Designing a Nanobody Against a DUF1653 Domain-Containing Protein, Step by Step

The target is a DUF1653 domain-containing protein, and the sequence used here may be only one domain of it.

Target sequence: MNPRIVFARSAQKHSYTLADVTHAFVNATRTEVYEQGGDVIYKFTGLHHGDPLVPSIEVIMKRTPDDALVVFHVNAEQGGFWDRPVEEQLDDTNE

The site lies mostly on the target's strands, with one helix and some loop at its edge. Its greasy part includes Ile5, Phe25, Val26, Val33, Tyr42 and Leu69. Charge sits close by, with Glu35 and Asp67 negative and Arg63 positive. Backbone groups along the strands and loops can also take part in hydrogen bonds.

The binder is a nanobody, a single antibody domain that usually grips its target through three loops, CDR1 to CDR3. Residues are numbered sequentially along each chain.

Starting design: EVQLVESGGGLVQAGGSLRLSCVASGITVSRAVLAWYRQPPGNERDWVATIIGSFTFYADSVKGRFTVSRDNAKNTLYLQMNSLEPEDTATYYCWDFQYQIWGQGTLVTVSS

Here is the predicted structure of the unmutated complex.
């Protein structure tokens, strides 16, 4: 994989891999995309390899202006994901 | 309104090459997450390739033979298909991640 794709520490709490994230975004079920401070934020849910115990996962990642991908959050899809503000997982770095 | 329109499909001999186009409107291809999928006759739609920024991702079955790219001035996504095999015969679809919109598809037939 390209070395400019990284998992932030917040995304390392669970044993999900880049392959899991890739599978979910090609099988996305709901997506939200917006810009924040020069970054592009991708928030989505998608399928998890057809695993009946974890049928879908939730992901937040960003693309930086210098074209790196950072996965900030990946977990089994849970209620409330779409109600939580993405900003709670990002530092206030605009200042 | 977001639209994706594929073209460039046709009949080609095994070992040949073909370039597919997907012209977008209502989205900016340079900022989008875009993908190609294909549906072989009588089968489910399979992922082929995705482009995000400078990153490209390919299904194992097409790695080394297919290349996804874009032309920002024409707001167009391309799929360059080389070393085509009969197993590549399918309707090819362009897809946008943000809006989850599909194109109408373009048929590629690879004859032996």
């Amino acid at each position: 994989m390209n070395p400019r794709i990284v998992f932030a520490r917040s995304a390392q709490k669970h044993s999900y891999t880049l392959a899991d994230v890739t599978h979910a975004f090609v099988n996305a079920t709901r997506t939200e995309v917006y810009e924040q401070g020069g970054d592009v934020i991708y928030k989505f849910t998608g399928l998890h390899h057809g695993d009946p115990l974890v049928p879908s996962i939730e992901v937040i990642m960003k693309r930086t202006p210098d074209d790196a991908l950072v996965v900030f959050h990946v977990n089994a899809e849970q209620g409330g994901f779409w109600d939580r503000p993405v900003e709670e997982q990002l530092d206030d770095t605009n200042e | 309104e977001v639209q994706l329109v594929e073209s460039g499909g046709g009949l080609v001999q095994a070992g040949g090459s073909l370039r597919l186009s997907c012209v977008a409107s209502g989205i900016t291809v340079s900022r989008a997450v875009l993908a190609w999928y294909r549906q072989p006759p009588g089968n489910e739609r399979d992922w082929v390739a995705t482009i995000i920024g400078s990153f490209t991702f390919y299904a194992d079955s097409v790695k080394g033979r297919f290349t996804v790219s874009r032309d920002n001035a024409k707001n167009t996504l391309y799929l360059q298909m080389n070393s085509l095999e009969p197993e590549d015969t399918a309707t090819y679809y362009c897809w946008d991640f943000q809006y989850q919109i599909w194109g109408q598809g373009t048929l590629v037939t690879v004859s032996s």

Every structure, contact and binding outcome below was computed by a structure prediction model that scores interfaces; none was measured. Each step mutates the working design, which is replaced only when a variant is predicted to do better.

1. Problem: Three mutations are made together: p.Ser30Asp in CDR1, and p.Ile52Trp and p.Phe55Leu in CDR2. Ser30 makes only slight contact with the target's Arg63. Ile52 packs against the target's Phe25 and Leu69, while Phe55 covers a broad patch from Asn2 to Ile5 and from Asp67 to Leu69. Does the trio help?
Solution: It is predicted to diminish binding severely, so the starting design stays the working design. The model finds no reliable placement for the variant, which leaves no new contacts to read. Nor can the loss be pinned on any one of the three.

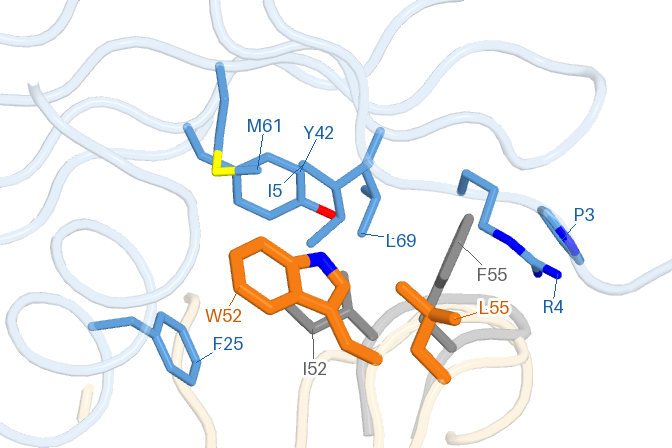
Close-up of p.Phe55Leu and p.Ile52Trp, with old side chains in gray, new ones in orange, and the target's Pro3, Arg4, Ile5, Phe25, Tyr42, Met61 and Leu69 in blue. In every panel, a dashed line is a polar contact in that particular model; the description keeps to bonds found in a majority of the models.

2. Problem: The next set is p.Gly53Arg and p.Phe57Ile in CDR2 with p.Phe97Met in CDR3. Gly53 grazes the target's Arg63 and Asp67, and Phe57 packs on Ile5. Phe97 sits among the target's Phe25, Thr31, Val33, Tyr42 and Phe44, and its backbone hydrogen-bonds to Thr31. Can these residues be exchanged?
Solution: By the model, this variant is far less likely to bind, and the working design is kept. Again the predicted pose is too uncertain to interpret. Arg53 would bring positive charge near the target's Arg63, a possible handicap, but the three mutations are not separated.

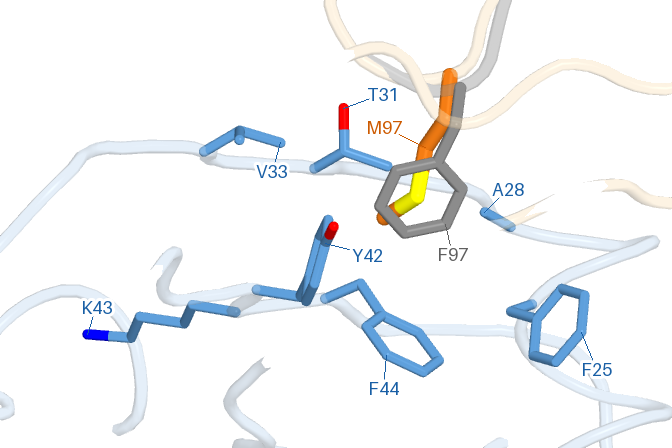
Close-up of p.Phe97Met, laid onto the earlier design's pose, with the target's Phe25, Ala28, Thr31, Val33, Tyr42, Lys43 and Phe44.

3. Problem: Now p.Phe97Asn is tried alone. The old phenylalanine has the wide greasy contacts just described. What happens when a small polar side chain takes its place?
Solution: Predicted binding is stronger, and Asn97 enters the working design. Its side chain hydrogen-bonds to the backbone of the target's Phe25 and packs on Thr31. In CDR1, the backbones of Ser30 and Arg31 gain hydrogen bonds to the target's Arg63 and Tyr42, and Arg31 also packs on Val40. Gln98 and Gln100 lose contacts with Thr31. A likely reason for the gain is that asparagine can bond to exposed backbone, which phenylalanine's side chain cannot.

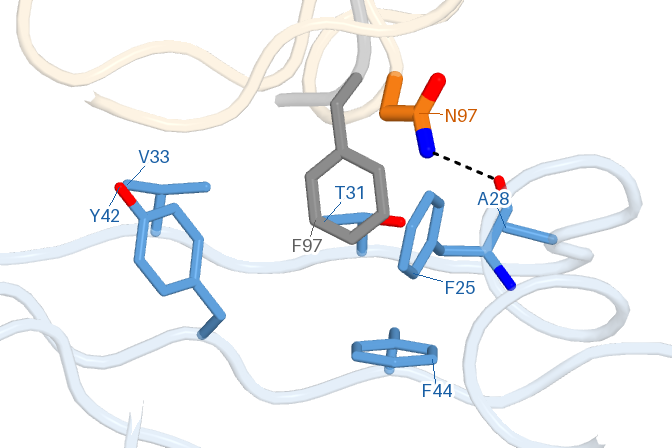
Close-up of p.Phe97Asn with the target's Phe25, Ala28, Thr31, Val33, Tyr42 and Phe44.

4. Problem: The mutation is p.Arg31Met in CDR1. Arg31 forms a salt bridge with the target's Glu35, packs on Glu35 and Val40, and hydrogen-bonds through its backbone to Tyr42. Is the charge worth keeping?
Solution: The methionine variant is superior by the score and becomes the working design. Met31 gives up the salt bridge but keeps the backbone bond, and it packs on the target's Val33, Tyr34, Glu35 and Val40. Phe55 also reaches Pro3, and Gln98 packs on Thr31. Probably the long, uncharged side chain suits the greasy neighbours here better than arginine does.

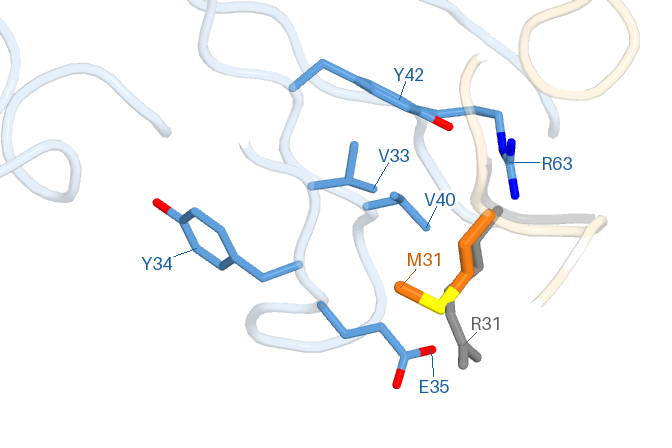
Close-up of p.Arg31Met with the target's Val33, Tyr34, Glu35, Val40, Tyr42 and Arg63.

5. Problem: Position 97 is revisited with p.Asn97Arg. Asn97 bonds to the backbone of the target's Phe25 and packs on Thr31. Would a longer, positively charged side chain do more?
Solution: On this background it is predicted to diminish binding, so Asn97 stays. Arg97 keeps the bond to Phe25's backbone and packs on the target's Phe25, Ala28 and Thr31. Elsewhere, however, Tyr37 loses its hydrogen bond to Val26's backbone, and Phe55 loses its packing on Asp67 and Ala68. The bulkier side chain may gain its contacts at its neighbours' expense.

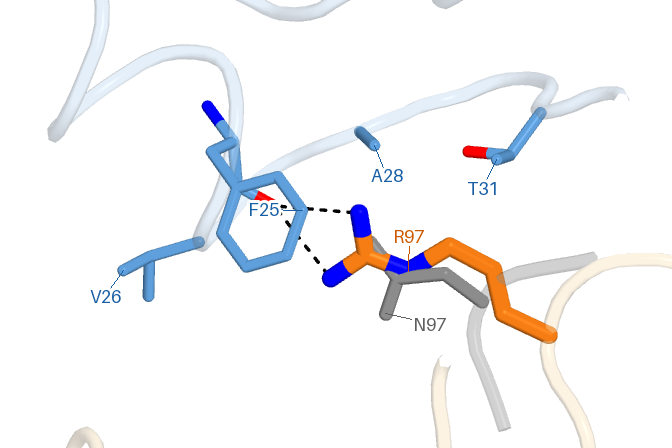
Close-up of p.Asn97Arg with the target's Phe25, Val26, Ala28 and Thr31.

6. Problem: In CDR2, p.Phe55Asn replaces a large aromatic ring with a small polar group. Phe55 packs on the target's Pro3, Arg4, Ile5, Asp67, Ala68 and Leu69. How much does losing that cover cost?
Solution: Almost nothing: predicted binding is essentially unchanged, and the working design keeps Phe55. Asn55 packs only on the target's Leu69, but its side chain hydrogen-bonds to the backbone of Asp67. That polar contact plausibly makes up for the lost greasy surface.

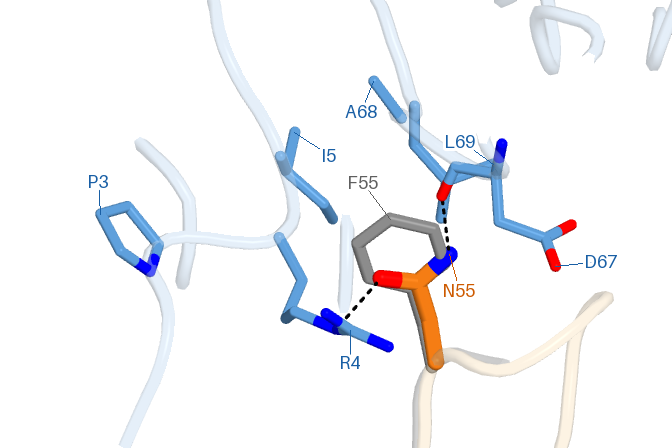
Close-up of p.Phe55Asn with the target's Pro3, Arg4, Ile5, Asp67, Ala68 and Leu69.

7. Problem: Three mutations arrive together: p.Val33Pro, p.Phe55Glu and p.Asn97Met. The binder's Val33 packs on the target's Tyr42, Phe55 covers its usual patch, and Asn97 holds the backbone of Phe25. Can all three change at once?
Solution: The variant is much inferior by the score and is dropped. Pro33 packs on the target's Val33 and Tyr42, and Glu55 bonds to Arg4's backbone. Met97 packs on Phe25, Ala28, Thr31 and Phe44 but loses the hydrogen bond to Phe25's backbone. Met31 also loses its packing on Val33 and Tyr34. The lost polar bond may contribute, though the mutations cannot be told apart.

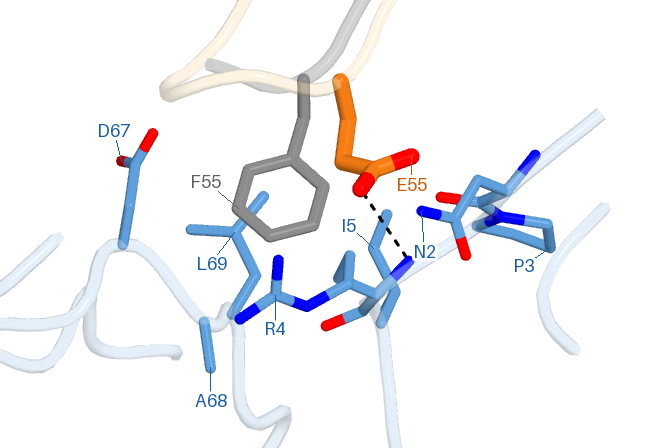
Close-up of p.Phe55Glu with the target's Asn2, Pro3, Arg4, Ile5, Asp67, Ala68 and Leu69.

8. Problem: Three CDR2 residues change: p.Thr50Asp, p.Ile52Val and p.Phe57Leu. All three old residues pack on the target's Phe25; Ile52 also touches Tyr42, and Phe57 also touches Ile5. Will this cluster accept a charge and two smaller greasy side chains?
Solution: By the model, the variant is far less likely to bind, and the working design stands. No trustworthy pose emerges. A charged aspartate facing the target's greasy Phe25 is a reasonable suspect, but only a suspect, since it was not tested alone.

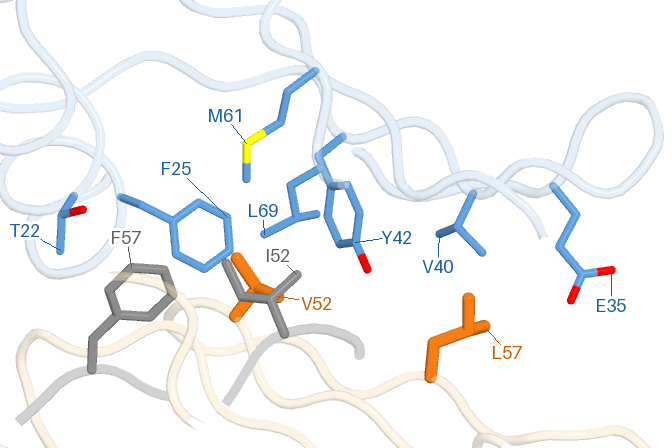
Close-up of p.Ile52Val and p.Phe57Leu with the target's Thr22, Phe25, Glu35, Val40, Tyr42, Met61 and Leu69.

9. Problem: Here p.Ser30Asn is joined by p.Ser54Gly and p.Phe55Leu. Ser30's backbone bonds to the target's Arg63, Ser54's side chain bonds to Asp67, and Phe55 spans Pro3 to Ile5 and Asp67 to Leu69. Is the combination an improvement?
Solution: Predicted binding is weaker, so none of it is adopted. Asn30 adds a side-chain bond to Arg63. Gly54 bonds to Asp67 only through its backbone, and Leu55 no longer packs on Asp67 or Ala68. Phe57 also loses Ile5. Contacts thinned around CDR2 may outweigh the gain in CDR1, but no single mutation can be blamed.

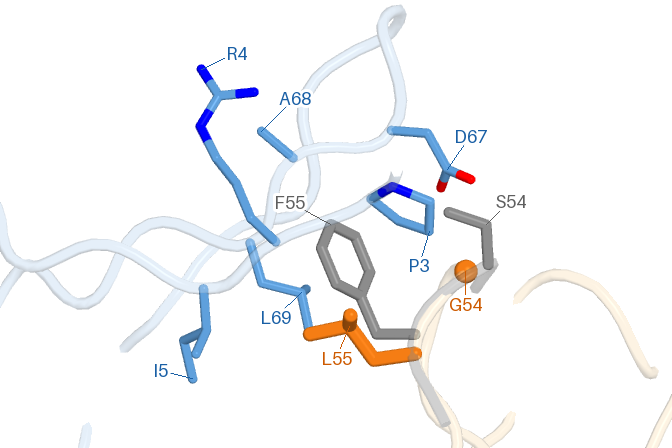
Close-up of p.Phe55Leu and p.Ser54Gly with the target's Pro3, Arg4, Ile5, Asp67, Ala68 and Leu69.

10. Problem: The mutation is p.Met31Tyr. Met31 packs on the target's Val33, Tyr34, Glu35 and Val40, and its backbone bonds to Tyr42. Could an aromatic ring with a hydroxyl group do better?
Solution: It is predicted to diminish binding, and Met31 remains. Tyr31 hydrogen-bonds to the target's Glu35 and keeps the backbone bond to Tyr42, but no longer packs on Val33 or Tyr34. The new polar contact probably does not repay that lost greasy packing.

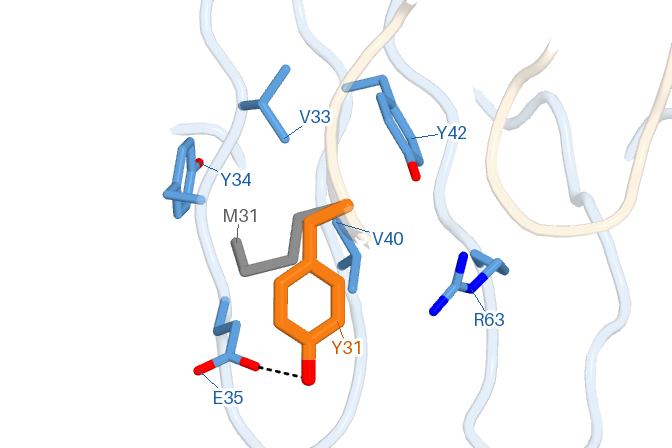
Close-up of p.Met31Tyr with the target's Val33, Tyr34, Glu35, Val40, Tyr42 and Arg63.

11. Problem: With p.Ser30Asp, a negative charge is placed beside the target's positive Arg63, which Ser30 already reaches through a backbone hydrogen bond. Does the opposite charge pay?
Solution: There is no real change in predicted binding, and Ser30 is retained. Asp30 keeps the backbone bond and adds a salt bridge to Arg63. The likely catch is that both charges must give up some water to pair, which can cancel much of the benefit.

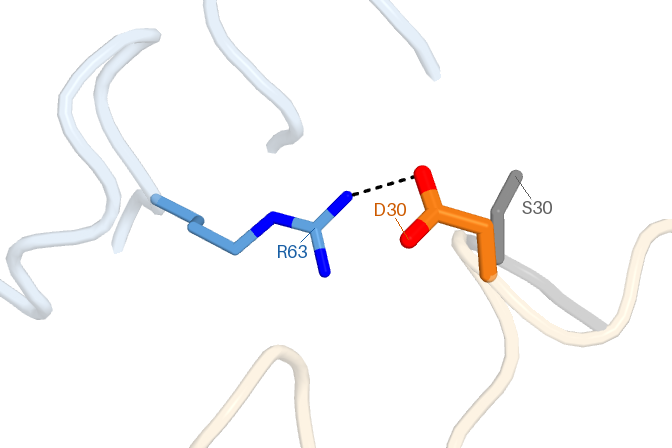
Close-up of p.Ser30Asp with the target's Arg63.

12. Problem: p.Gly53Ser adds a small polar side chain in CDR2, where Gly53 only skims the target's Tyr42 and Arg63. Is there room for it?
Solution: The serine variant is inferior by the score, so Gly53 stays. Ser53 does make contacts of its own, packing on the target's Arg63 and Leu69 and bonding to Asp67. Meanwhile Phe55 loses Asp67 and Ala68, and Phe57 loses Ile5. Even a small added side chain may crowd the better-placed residues around it.

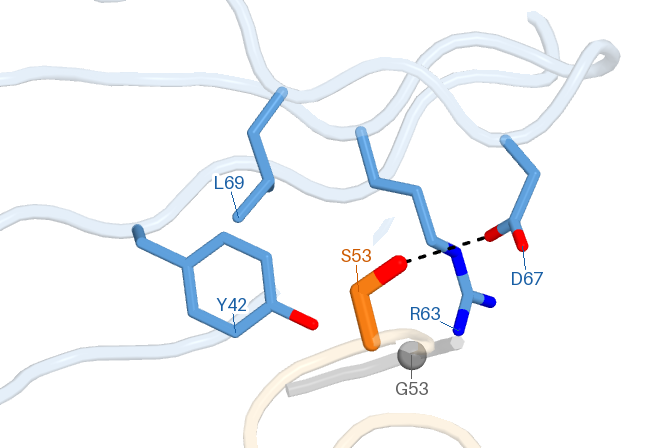
Close-up of p.Gly53Ser with the target's Tyr42, Arg63, Asp67 and Leu69.

13. Problem: p.Ser30Thr adds one methyl group to a residue whose backbone bonds to the target's Arg63. Does so small a change matter?
Solution: By the model, the variant is less likely to bind, and Ser30 is kept. Thr30 makes the same backbone hydrogen bond, and no other contact shifts. The contacts therefore do not explain the drop.

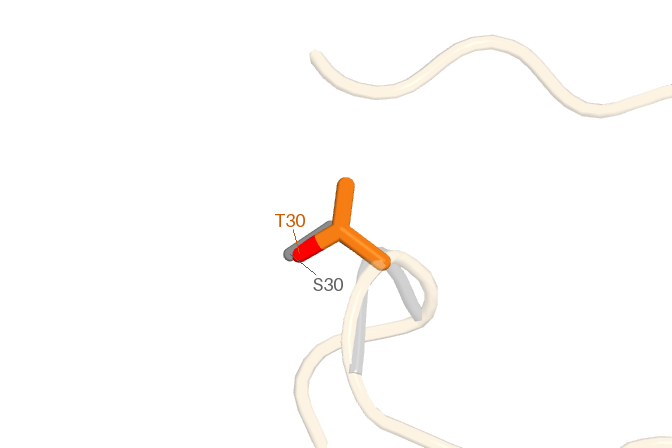
Close-up of p.Ser30Thr, where no target residue is close enough to be drawn.

14. Problem: p.Phe55Val puts a small, branched greasy side chain where Phe55 packs on the target's Pro3, Arg4, Ile5, Asp67, Ala68 and Leu69. Is being greasy enough?
Solution: Predicted binding is much weaker, and Phe55 holds its place. Val55 touches only Pro3, Ile5 and Leu69. Ile52 gains packing on Leu69 and Asn97 a bond to Thr31, while Gln98 loses Thr31. Valine probably falls between two stools, with neither phenylalanine's reach nor asparagine's hydrogen bonding.

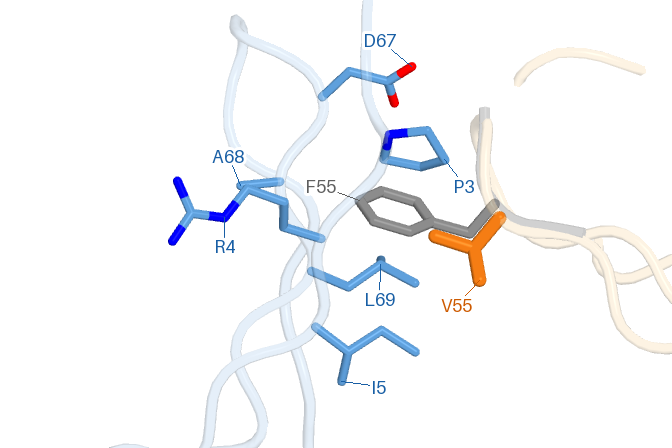
Close-up of p.Phe55Val with the target's Pro3, Arg4, Ile5, Asp67, Ala68 and Leu69.

15. Problem: p.Ile52Val, p.Phe55Leu and p.Asn97Asp are combined. Ile52 packs on the target's Phe25 and Tyr42, Phe55 covers its wide patch, and Asn97 bonds to Phe25's backbone. Do these close relatives serve as well?
Solution: They are predicted to diminish binding heavily, and the working design is unchanged. The model offers no dependable pose, so neither the contacts nor the separate effects can be judged.

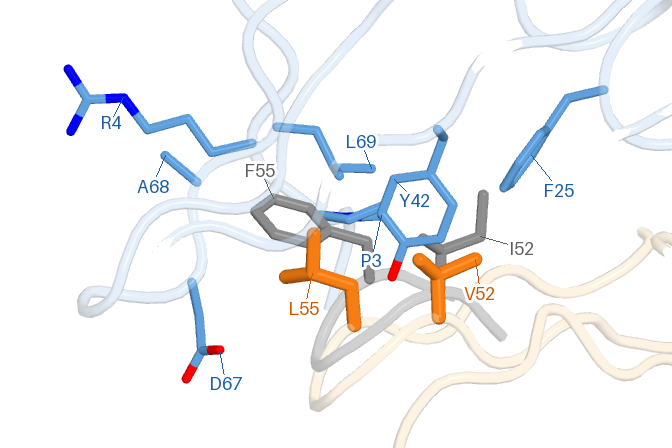
Close-up of p.Phe55Leu and p.Ile52Val with the target's Pro3, Arg4, Phe25, Tyr42, Asp67, Ala68 and Leu69.

16. Problem: p.Ile52Leu, p.Phe55Asn and p.Asn97Arg are made together, replacing the same three residues with the contacts just described. Two of these mutations have been seen alone, Asn55 as neutral and Arg97 as harmful. What does the trio do?
Solution: It is predicted to boost binding, and all three mutations enter the working design. Leu52 packs on the target's Phe25, Tyr42 and Leu69. Asn55 bonds to the backbones of Arg4 and Asp67, and Arg97 bonds to Phe25's backbone and to Thr31. Tyr37 still loses its bond to Val26. The smaller Asn55 may suit Arg97 better than Phe55 did, but Leu52 was never tested alone, so the credit is shared.

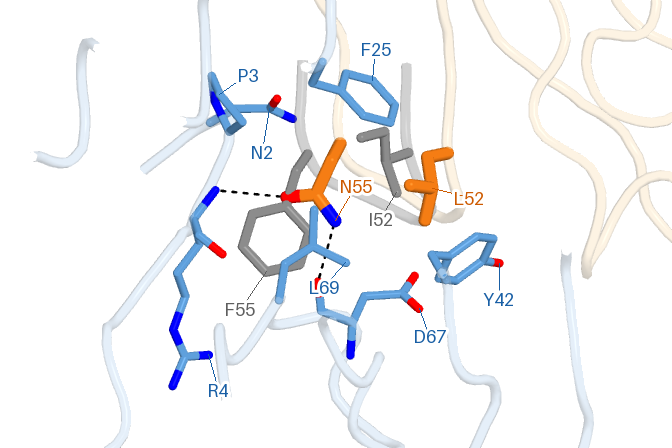
Close-up of p.Phe55Asn and p.Ile52Leu with the target's Asn2, Pro3, Arg4, Phe25, Tyr42, Asp67 and Leu69.

17. Problem: p.Arg97Leu removes the charge from CDR3. Arg97 bonds to the backbone of the target's Phe25 and to Thr31, and packs on Phe25, Ala28 and Thr31. Would greasy packing alone suffice?
Solution: The leucine variant is far inferior by the score, and Arg97 stays. The pose is no longer reliable. Leucine's side chain cannot hydrogen-bond, which probably matters here.

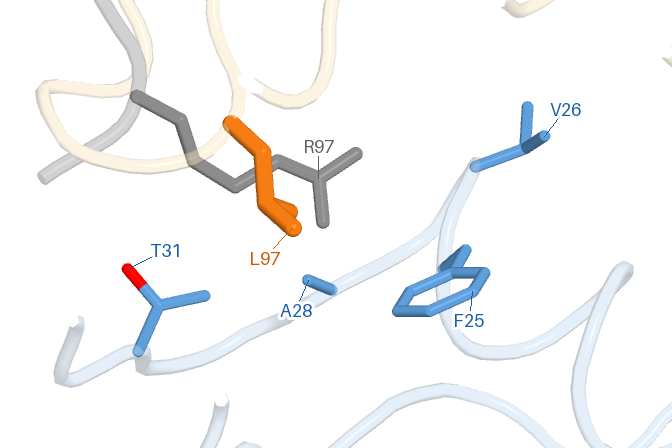
Close-up of p.Arg97Leu with the target's Phe25, Val26, Ala28 and Thr31.

The best design overall is therefore the one from step 16. It differs from the start by p.Arg31Met, p.Ile52Leu, p.Phe55Asn and p.Phe97Arg, and its predicted binding is far stronger.

Final design: EVQLVESGGGLVQAGGSLRLSCVASGITVSMAVLAWYRQPPGNERDWVATILGSNTFYADSVKGRFTVSRDNAKNTLYLQMNSLEPEDTATYYCWDRQYQIWGQGTLVTVSS

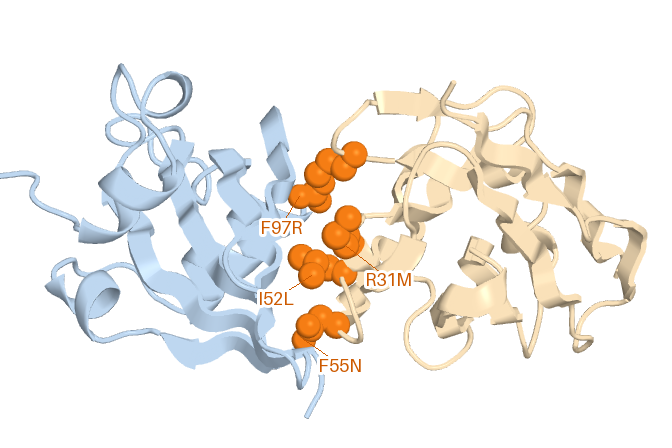
The whole final complex, with the target in pale blue, the binder in pale orange, and the side chains that differ from the start as orange spheres.

What does this target want from a binder? At position 97, the predictions favor a polar side chain that can bond to the backbone of the target's Phe25. Asparagine works alone and arginine works alongside Leu52 and Asn55, whereas leucine fails alone and methionine fails in company. Polarity is not a guarantee, since a set containing Asp97 also fails.

At position 31, they favor methionine's long, greasy side chain beside the target's Val33 and Val40, over both arginine and tyrosine. At position 55, either broad phenylalanine or hydrogen-bonding asparagine is acceptable. Valine is best avoided, and leucine and glutamate appear only in losing sets.

Position 52 lies against the target's Phe25 and Tyr42. Leucine belongs to the winning set, while tryptophan and valine occur only in failed ones, so the preference is tentative. Phe57 and Thr50 also pack on Phe25 and are safest left alone, though their replacements were never tested singly.

Near the target's Arg63 and Asp67, restraint is favored: keep Gly53 bare and Ser30 small, since aspartate at 30 gains nothing clear and threonine costs. Ser54, which bonds to Asp67, also merits keeping, with the same caution about grouped mutations. The broader lesson is that a new contact helps only if its neighbours keep theirs.